Substitutions in a minibinder against Bacillota thioredoxin

Target, thioredoxin: MAAIKITKHNFDQEVLNSKEPVLLDFWASWCGPCRMVAPTVEEIADEMEGTAKVGKINIDEESELASKFRIMSIPTLMVVKDGKVSATSVGVKPKKEILRMLEI

Starting minibinder, 83 residues: GPEEDLEEMKKVFAKMLESLPEDVPEEVREFIRAKAKGEKLPLPFVNVPEAYKEVVEKNPELFDKYQNELQEIYERYLERKNQ

Predicted starting complex, target first:
Amino acid sequence: MAAIKITKHNFDQEVLNSKEPVLLDFWASWCGPCRMVAPTVEEIADEMEGTAKVGKINIDEESELASKFRIMSIPTLMVVKDGKVSATSVGVKPKKEILRMLEI
Amino acid sequence: GPEEDLEEMKKVFAKMLESLPEDVPEEVREFIRAKAKGEKLPLPFVNVPEAYKEVVEKNPELFDKYQNELQEIYERYLERKNQ
């Protein structure tokens, strides 16, 4: 399953009310480092289907969500478990470190 | 330490400024010049003007290397700040 596009309209359903942990990737199209981490995020989305959900938030389209989570730098990877932020990591990270954030 | 990381960021922005094509809007040049002087650092990508976003999207190969370098420096700054 590919990463889900998260917007203000589906955030509650896909993230807050998810029974699985959710990995969020905050990104923008002009962001070089975001392009570096994107393939790893998609690999995780495919591999963790049924175990964890992966969502992408475009900060240019979703400024209110970015502000709500106080996103000050991109890429930012964030894990939400049971409707609460459990981990946040700024920057490009190797796949193993991102999987460690999910700690399933 | 963190002061050295900030100076390194300034140098990267200065190199970026020198590399800009002549047709880049003055607003973008002014944004990069301000960063090279330390404005709003250590946050390299805060207050990014729309014109900067457009220029980067049209020429990602030029800008990606500088953005990646800045991100690496910022990550080191955050790690040293949290120690």

Every structure here was predicted, and every binding outcome was inferred from those predictions, with nothing measured.

Round 1. Q67A, in binder helix 4, underperformed the starting design in silico by a wide margin. Q67 had hydrogen-bonded to the backbone of target W30 and G32, and the variant had no reliable binding pose. Alanine's methyl group cannot make those bonds, which suggests that they anchored the helix.

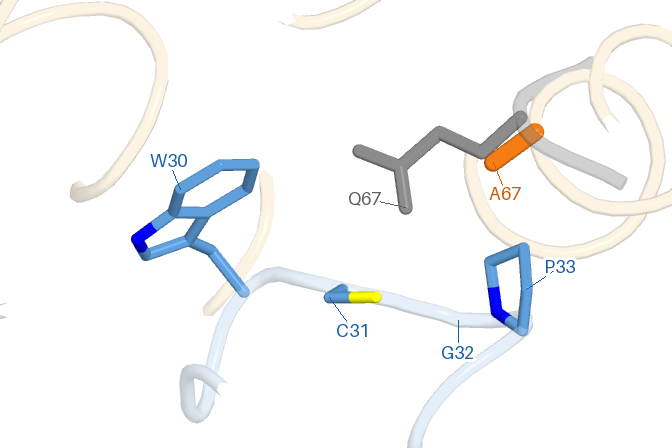
Q67A beside target W30, C31, G32 and P33, with the old side chain gray, the new one orange and target residues blue. These views use one predicted model apiece and draw its polar contacts as dashes; the description keeps to bonds found in a majority of the models.

Round 2. Q67A/E75H/L78I/E79K, all in helix 4, also heavily underperformed the start and could not be placed with confidence. Binder E75 had packed against target G91 and hydrogen-bonded to the V92 backbone, while L78 grazed target V90 and E79 had no stable partner. Q67A alone had already cost the pose, so little could be learned about the other three.

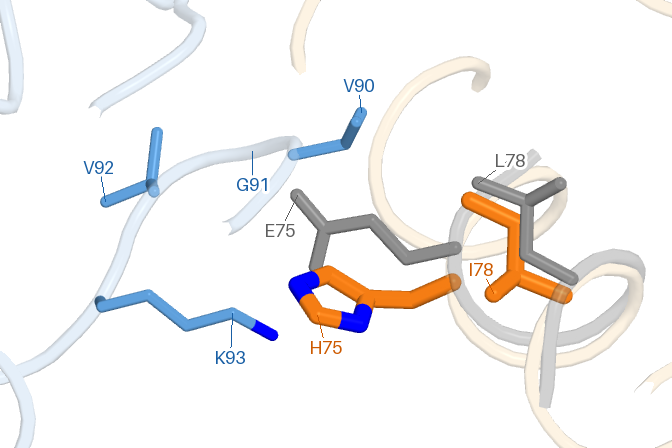
E75H/L78I overlaid on the earlier pose, near target V90, G91, V92 and K93.

Round 3. With Q67M/N68D/Q71Y/E75L, the design underperformed the start severely. Binder N68 had rested against target P33 and M36, and Q71 against target P33 and G91. No convincing complex remained, plausibly because the methionine and leucine side chains could not replace the hydrogen bonds from Q67 and E75 to the target backbone.

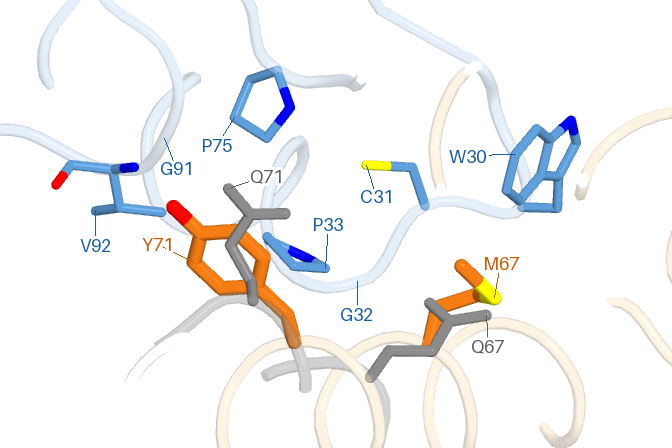
Q67M/Q71Y overlaid on the earlier pose, near target W30, G32, P33 and G91.

Round 4. Y52L/K53M, in helix 3, greatly underperformed the start in silico, leaving the pose uncertain. Binder Y52 had only brushed target W30, whereas K53 lay against target W30 and D60 and formed a salt bridge with the latter. Methionine keeps a long chain but drops the charge, making the lost bridge a likely contributor.

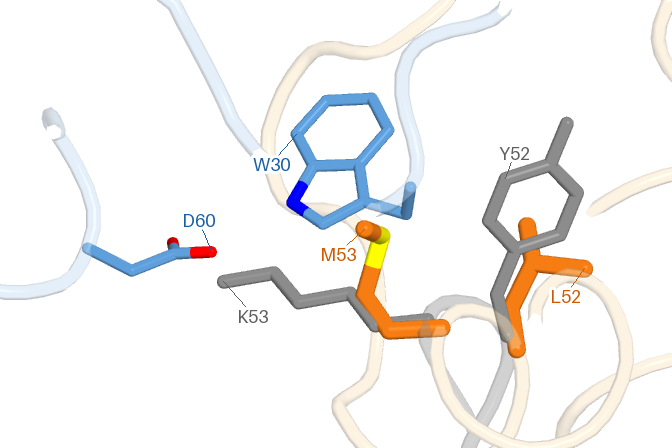
Y52L/K53M superimposed on the earlier pose, beside target W30 and D60.

Round 5. P60W/D64T/Q71W/Y74T underperformed the start by far. Along helix 4, P60 had skimmed target R35, D64 had formed a salt bridge with it, and Y74 had covered target S73 and V90. The variant lost that acid and ring while adding bulk at 60 and 71, any of which might explain its lack of a dependable pose.

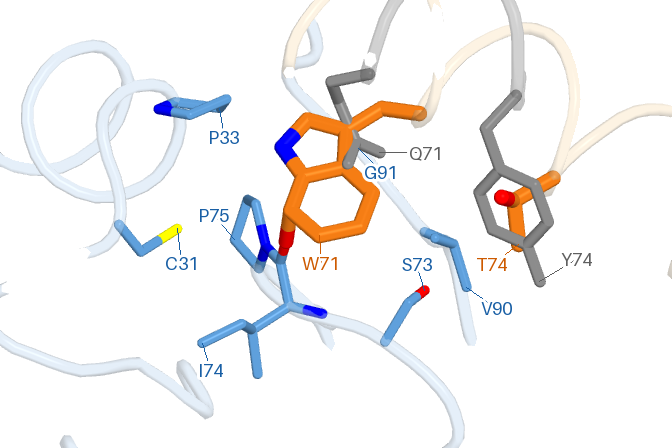
Q71W/Y74T near target P33, S73, V90 and G91.

Round 6. L43M/K53M/Y74M/E75S sharply underperformed the start, with no trustworthy placement. Binder loop residue L43 had contacted target M72, and methionine kept it hydrophobic. The other substitutions looked more disruptive, removing the charge facing target D60, the ring over target V90 and the reach to the target V92 backbone.

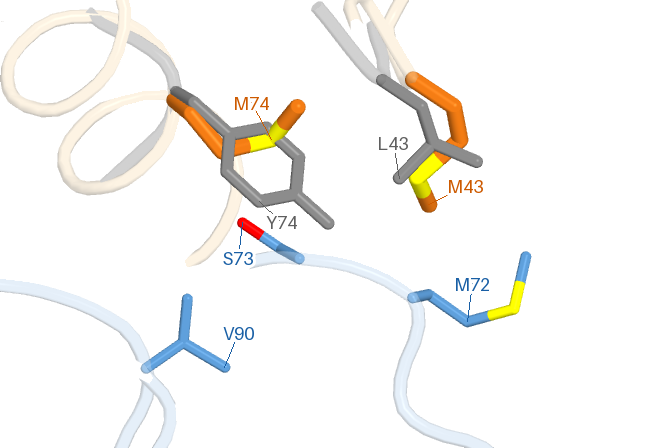
L43M/Y74M overlaid on the earlier pose, near target M72, S73 and V90.

Round 7. The pair L43E/D64E underperformed the start markedly in silico and gave no settled pose. E43 put a charge where leucine had met the nonpolar side chain of target M72. E64 kept its charge, but the extra length may have suited the bridge to target R35 poorly. The two effects could not be separated.

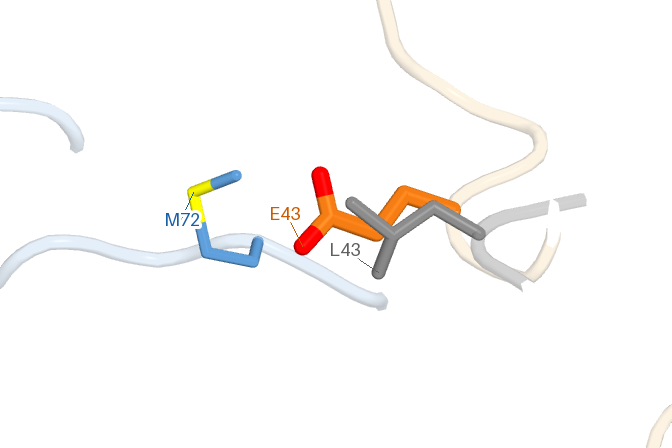
L43E superimposed on the earlier pose, beside target M72.

Round 8. L43Q/V48P, both in the binder loop, underperformed the start. P48 still lay against target W30 as valine had, but Q43 only grazed target M72. Elsewhere, binder Q67 gained contact with target P33 and binder Y74 lost target S73. Together with round 7, this hinted that polar side chains suited position 43 less well, though neither was tested alone.

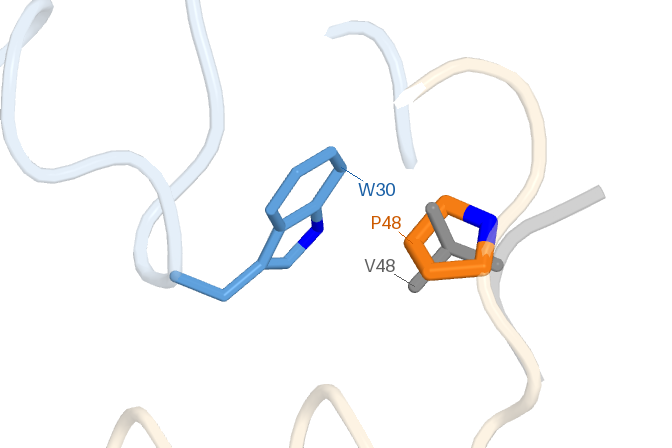
V48P beside target W30.

Round 9. V46I/N68I outperformed the start in silico and became the running best. In the binder loop, V46 had made no lasting contact, but isoleucine, one carbon larger, reached target M72. I68 met target P33 and M36 as asparagine had, now with a nonpolar side chain to match theirs, and binder Q67 also picked up P33. Better hydrophobic packing at either site could account for the gain.

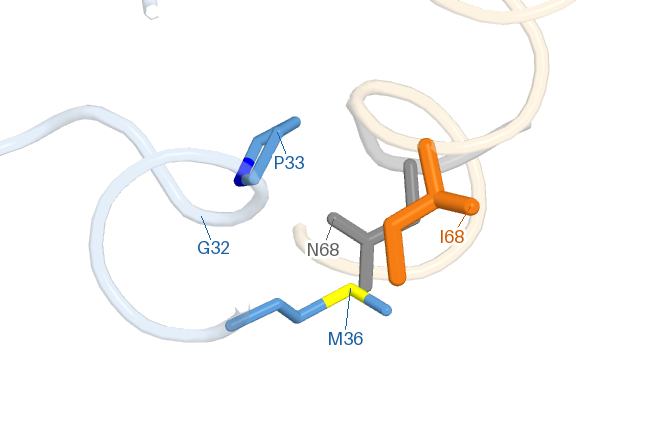
N68I near target G32, P33 and M36.

Round 10. K53A, made on the V46I/N68I background, greatly underperformed the running best. Alanine removed both the chain that lay along target W30 and the charge that paired with target D60, and no reliable pose survived. This single substitution showed how much the modelled complex depended on the lysine.

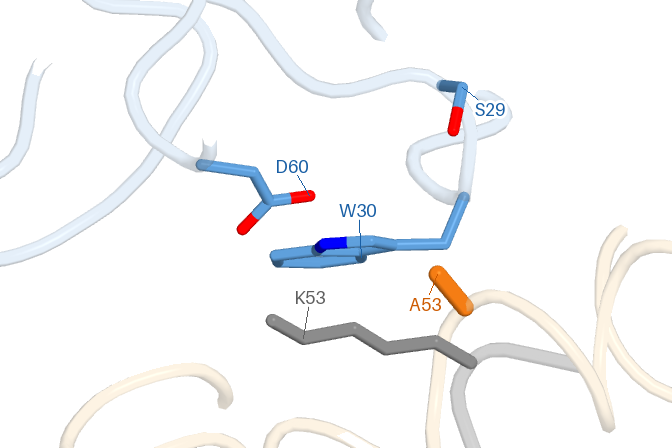
K53A near target S29, W30 and D60.

Round 11. F45M/I46L/D64Q/Y74F underperformed the running best by a large margin. Binder F45 had contacted target W30, and M45 added target C31 and I74. L46 spread from target M72 to I59, I71 and I74, while binder F74 kept target S73. Q64 traded the salt bridge with target R35 for packing against target G32 and M36. The broader contacts did not explain the drop, although the lost bridge may have contributed.

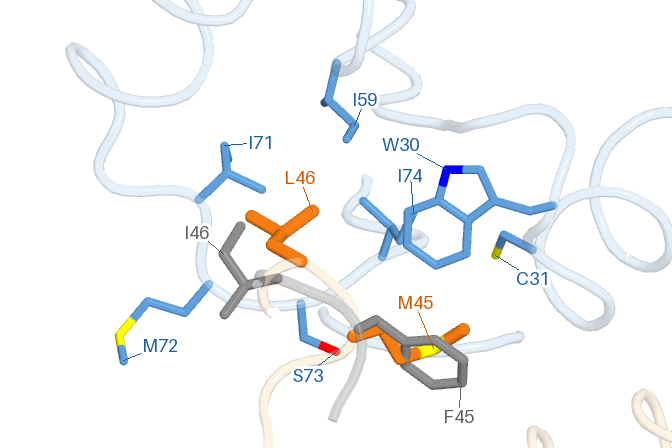
F45M/I46L among target W30, C31, I59, I71, M72 and I74.

Round 12. E57R, in helix 3, roughly matched the running best in silico and was not kept. Arginine retained the hydrogen bond to target S29 and the contact with target W30, gave up packing against S29 and added a salt bridge to target D60. The position apparently tolerated either charge, and a second partner for D60 brought no evident benefit.

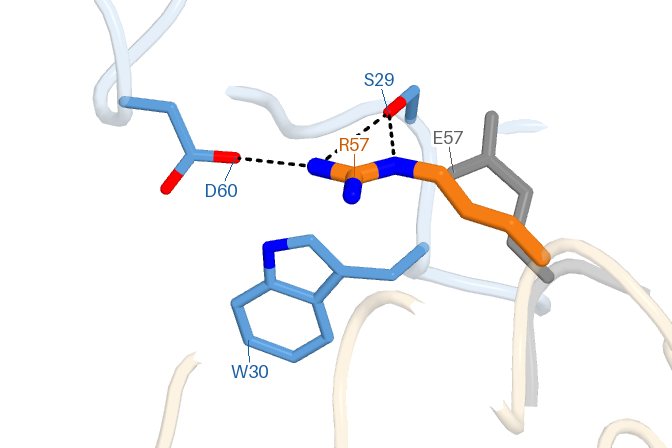
E57R near target S29, W30 and D60.

Round 13. With K53L, the design severely underperformed the running best and could not be placed reliably. Leucine could in principle cover target W30, but it cannot pair with target D60. Methionine, alanine and leucine at 53 had all accompanied a lost pose, which pointed to a need for lysine's charge and reach.

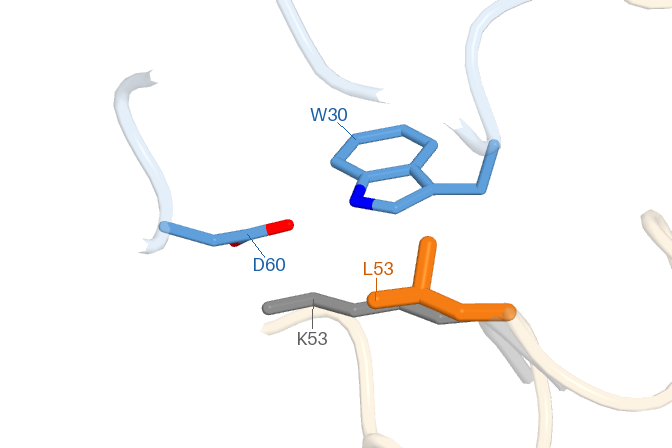
K53L overlaid on the earlier pose, beside target W30 and D60.

Round 14. P60L underperformed the running best. Like proline, leucine only skimmed target R35. Farther away, binder K53 gained packing with target D60, while binder E57 and Y74 lost theirs with target S29 and S73, respectively. Proline's rigidity early in helix 4 may have helped position the neighbouring segments.

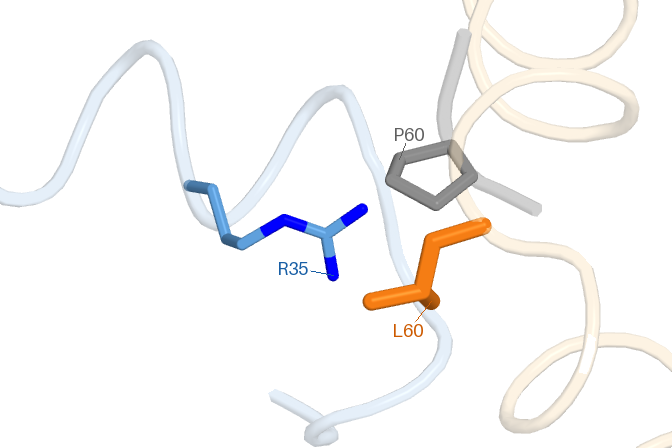
P60L beside target R35.

Round 15. Q71M outperformed the running best in silico and was carried forward. Methionine kept the contacts with target P33 and G91 but lost a hydrogen bond that glutamine had by then made to target S73. In the loop, binder F45 gained target P33 and binder I46 gained target S73. A flexible, nonpolar chain probably fitted this proline and glycine surface better. The bulkier tyrosine and tryptophan had appeared here only in combinations that fared poorly.

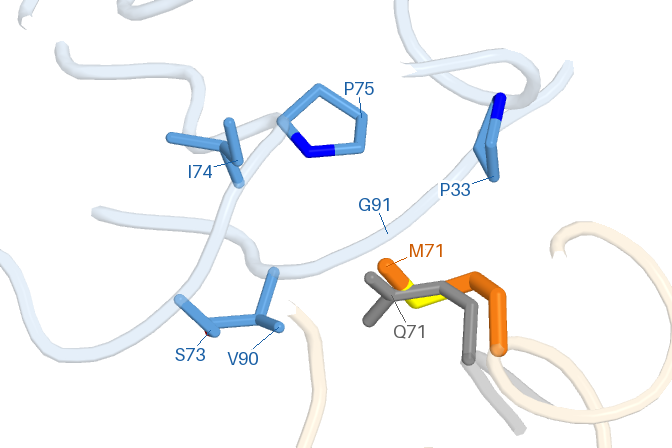
Q71M near target P33, S73 and G91.

Round 16. P21D/I32V/P44F/E75Q outperformed the running best, and all four were kept. Binder positions 21, in a loop, and 32, in helix 2, had no stable target contact before or after, and F44 lost proline's faint touch on target S73. Q75 kept the packing with target G91 and the bond to the V92 backbone, but lost a salt bridge that E75 had acquired with target K93. Binder I46 exchanged target S73 for I59, while binder F45 gained target S73 and a backbone-to-backbone hydrogen bond with target I74. This resettling of the loop may explain the gain, but no single substitution could be credited.

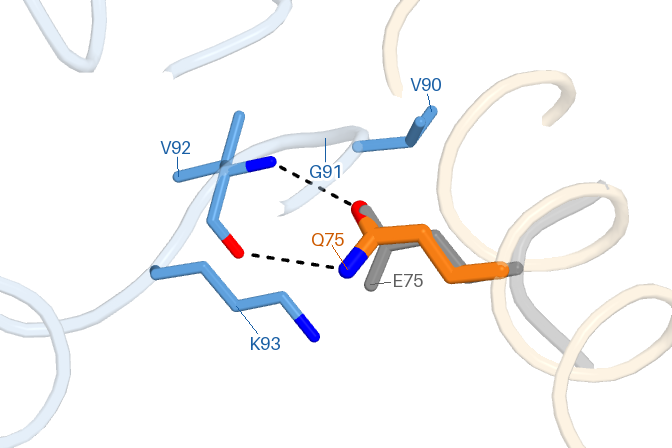
E75Q near target V90, G91, V92 and K93.

The overall best design carried P21D/I32V/P44F/V46I/N68I/Q71M/E75Q. It far outperformed the start in silico and had a confidently predicted interface.

Final sequence: GPEEDLEEMKKVFAKMLESLDEDVPEEVREFVRAKAKGEKLPLFFINVPEAYKEVVEKNPELFDKYQIELMEIYQRYLERKNQ

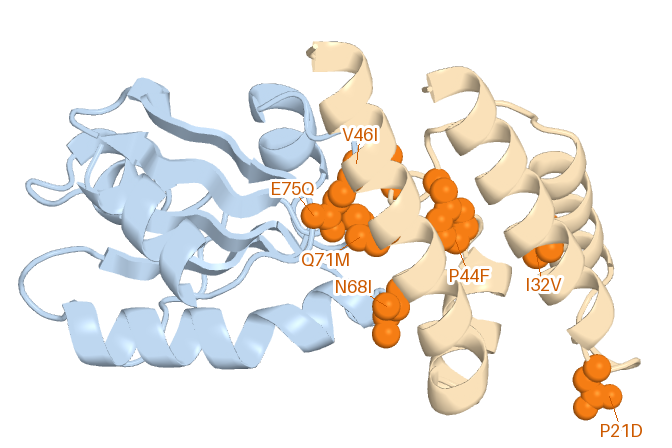
The whole final complex, with the target pale blue, the binder pale orange and side chains that differ from the start as orange spheres.

Against this thioredoxin, the predictions favor polar anchors surrounded by hydrophobic packing. The best-supported anchors are binder K53, which lies along target W30 and pairs with target D60, and binder Q67, whose amide bonds to the backbone of target W30 and G32. Binder D64 opposite target R35 also looks worth keeping, though it was changed only in combinations. Either glutamate or glutamine at binder 75 reaches the target V92 backbone, and either glutamate or arginine at 57 bonds to target S29.

For packing, the predictions favor binder M71 over target P33 and G91 and, as a pair, binder I46 against target I59, I71 and M72 with binder I68 against target M36. Binder V48 and V56 flank target W30, binder Y74 and L78 cover target V90, and binder F45 pairs its backbone with target I74. They argue against removing the charge at 53 or the amide at 67, against leucine in place of binder P60 and, more tentatively, against polar residues at 43 or large rings at 71. Added contacts alone do not ensure better predicted binding.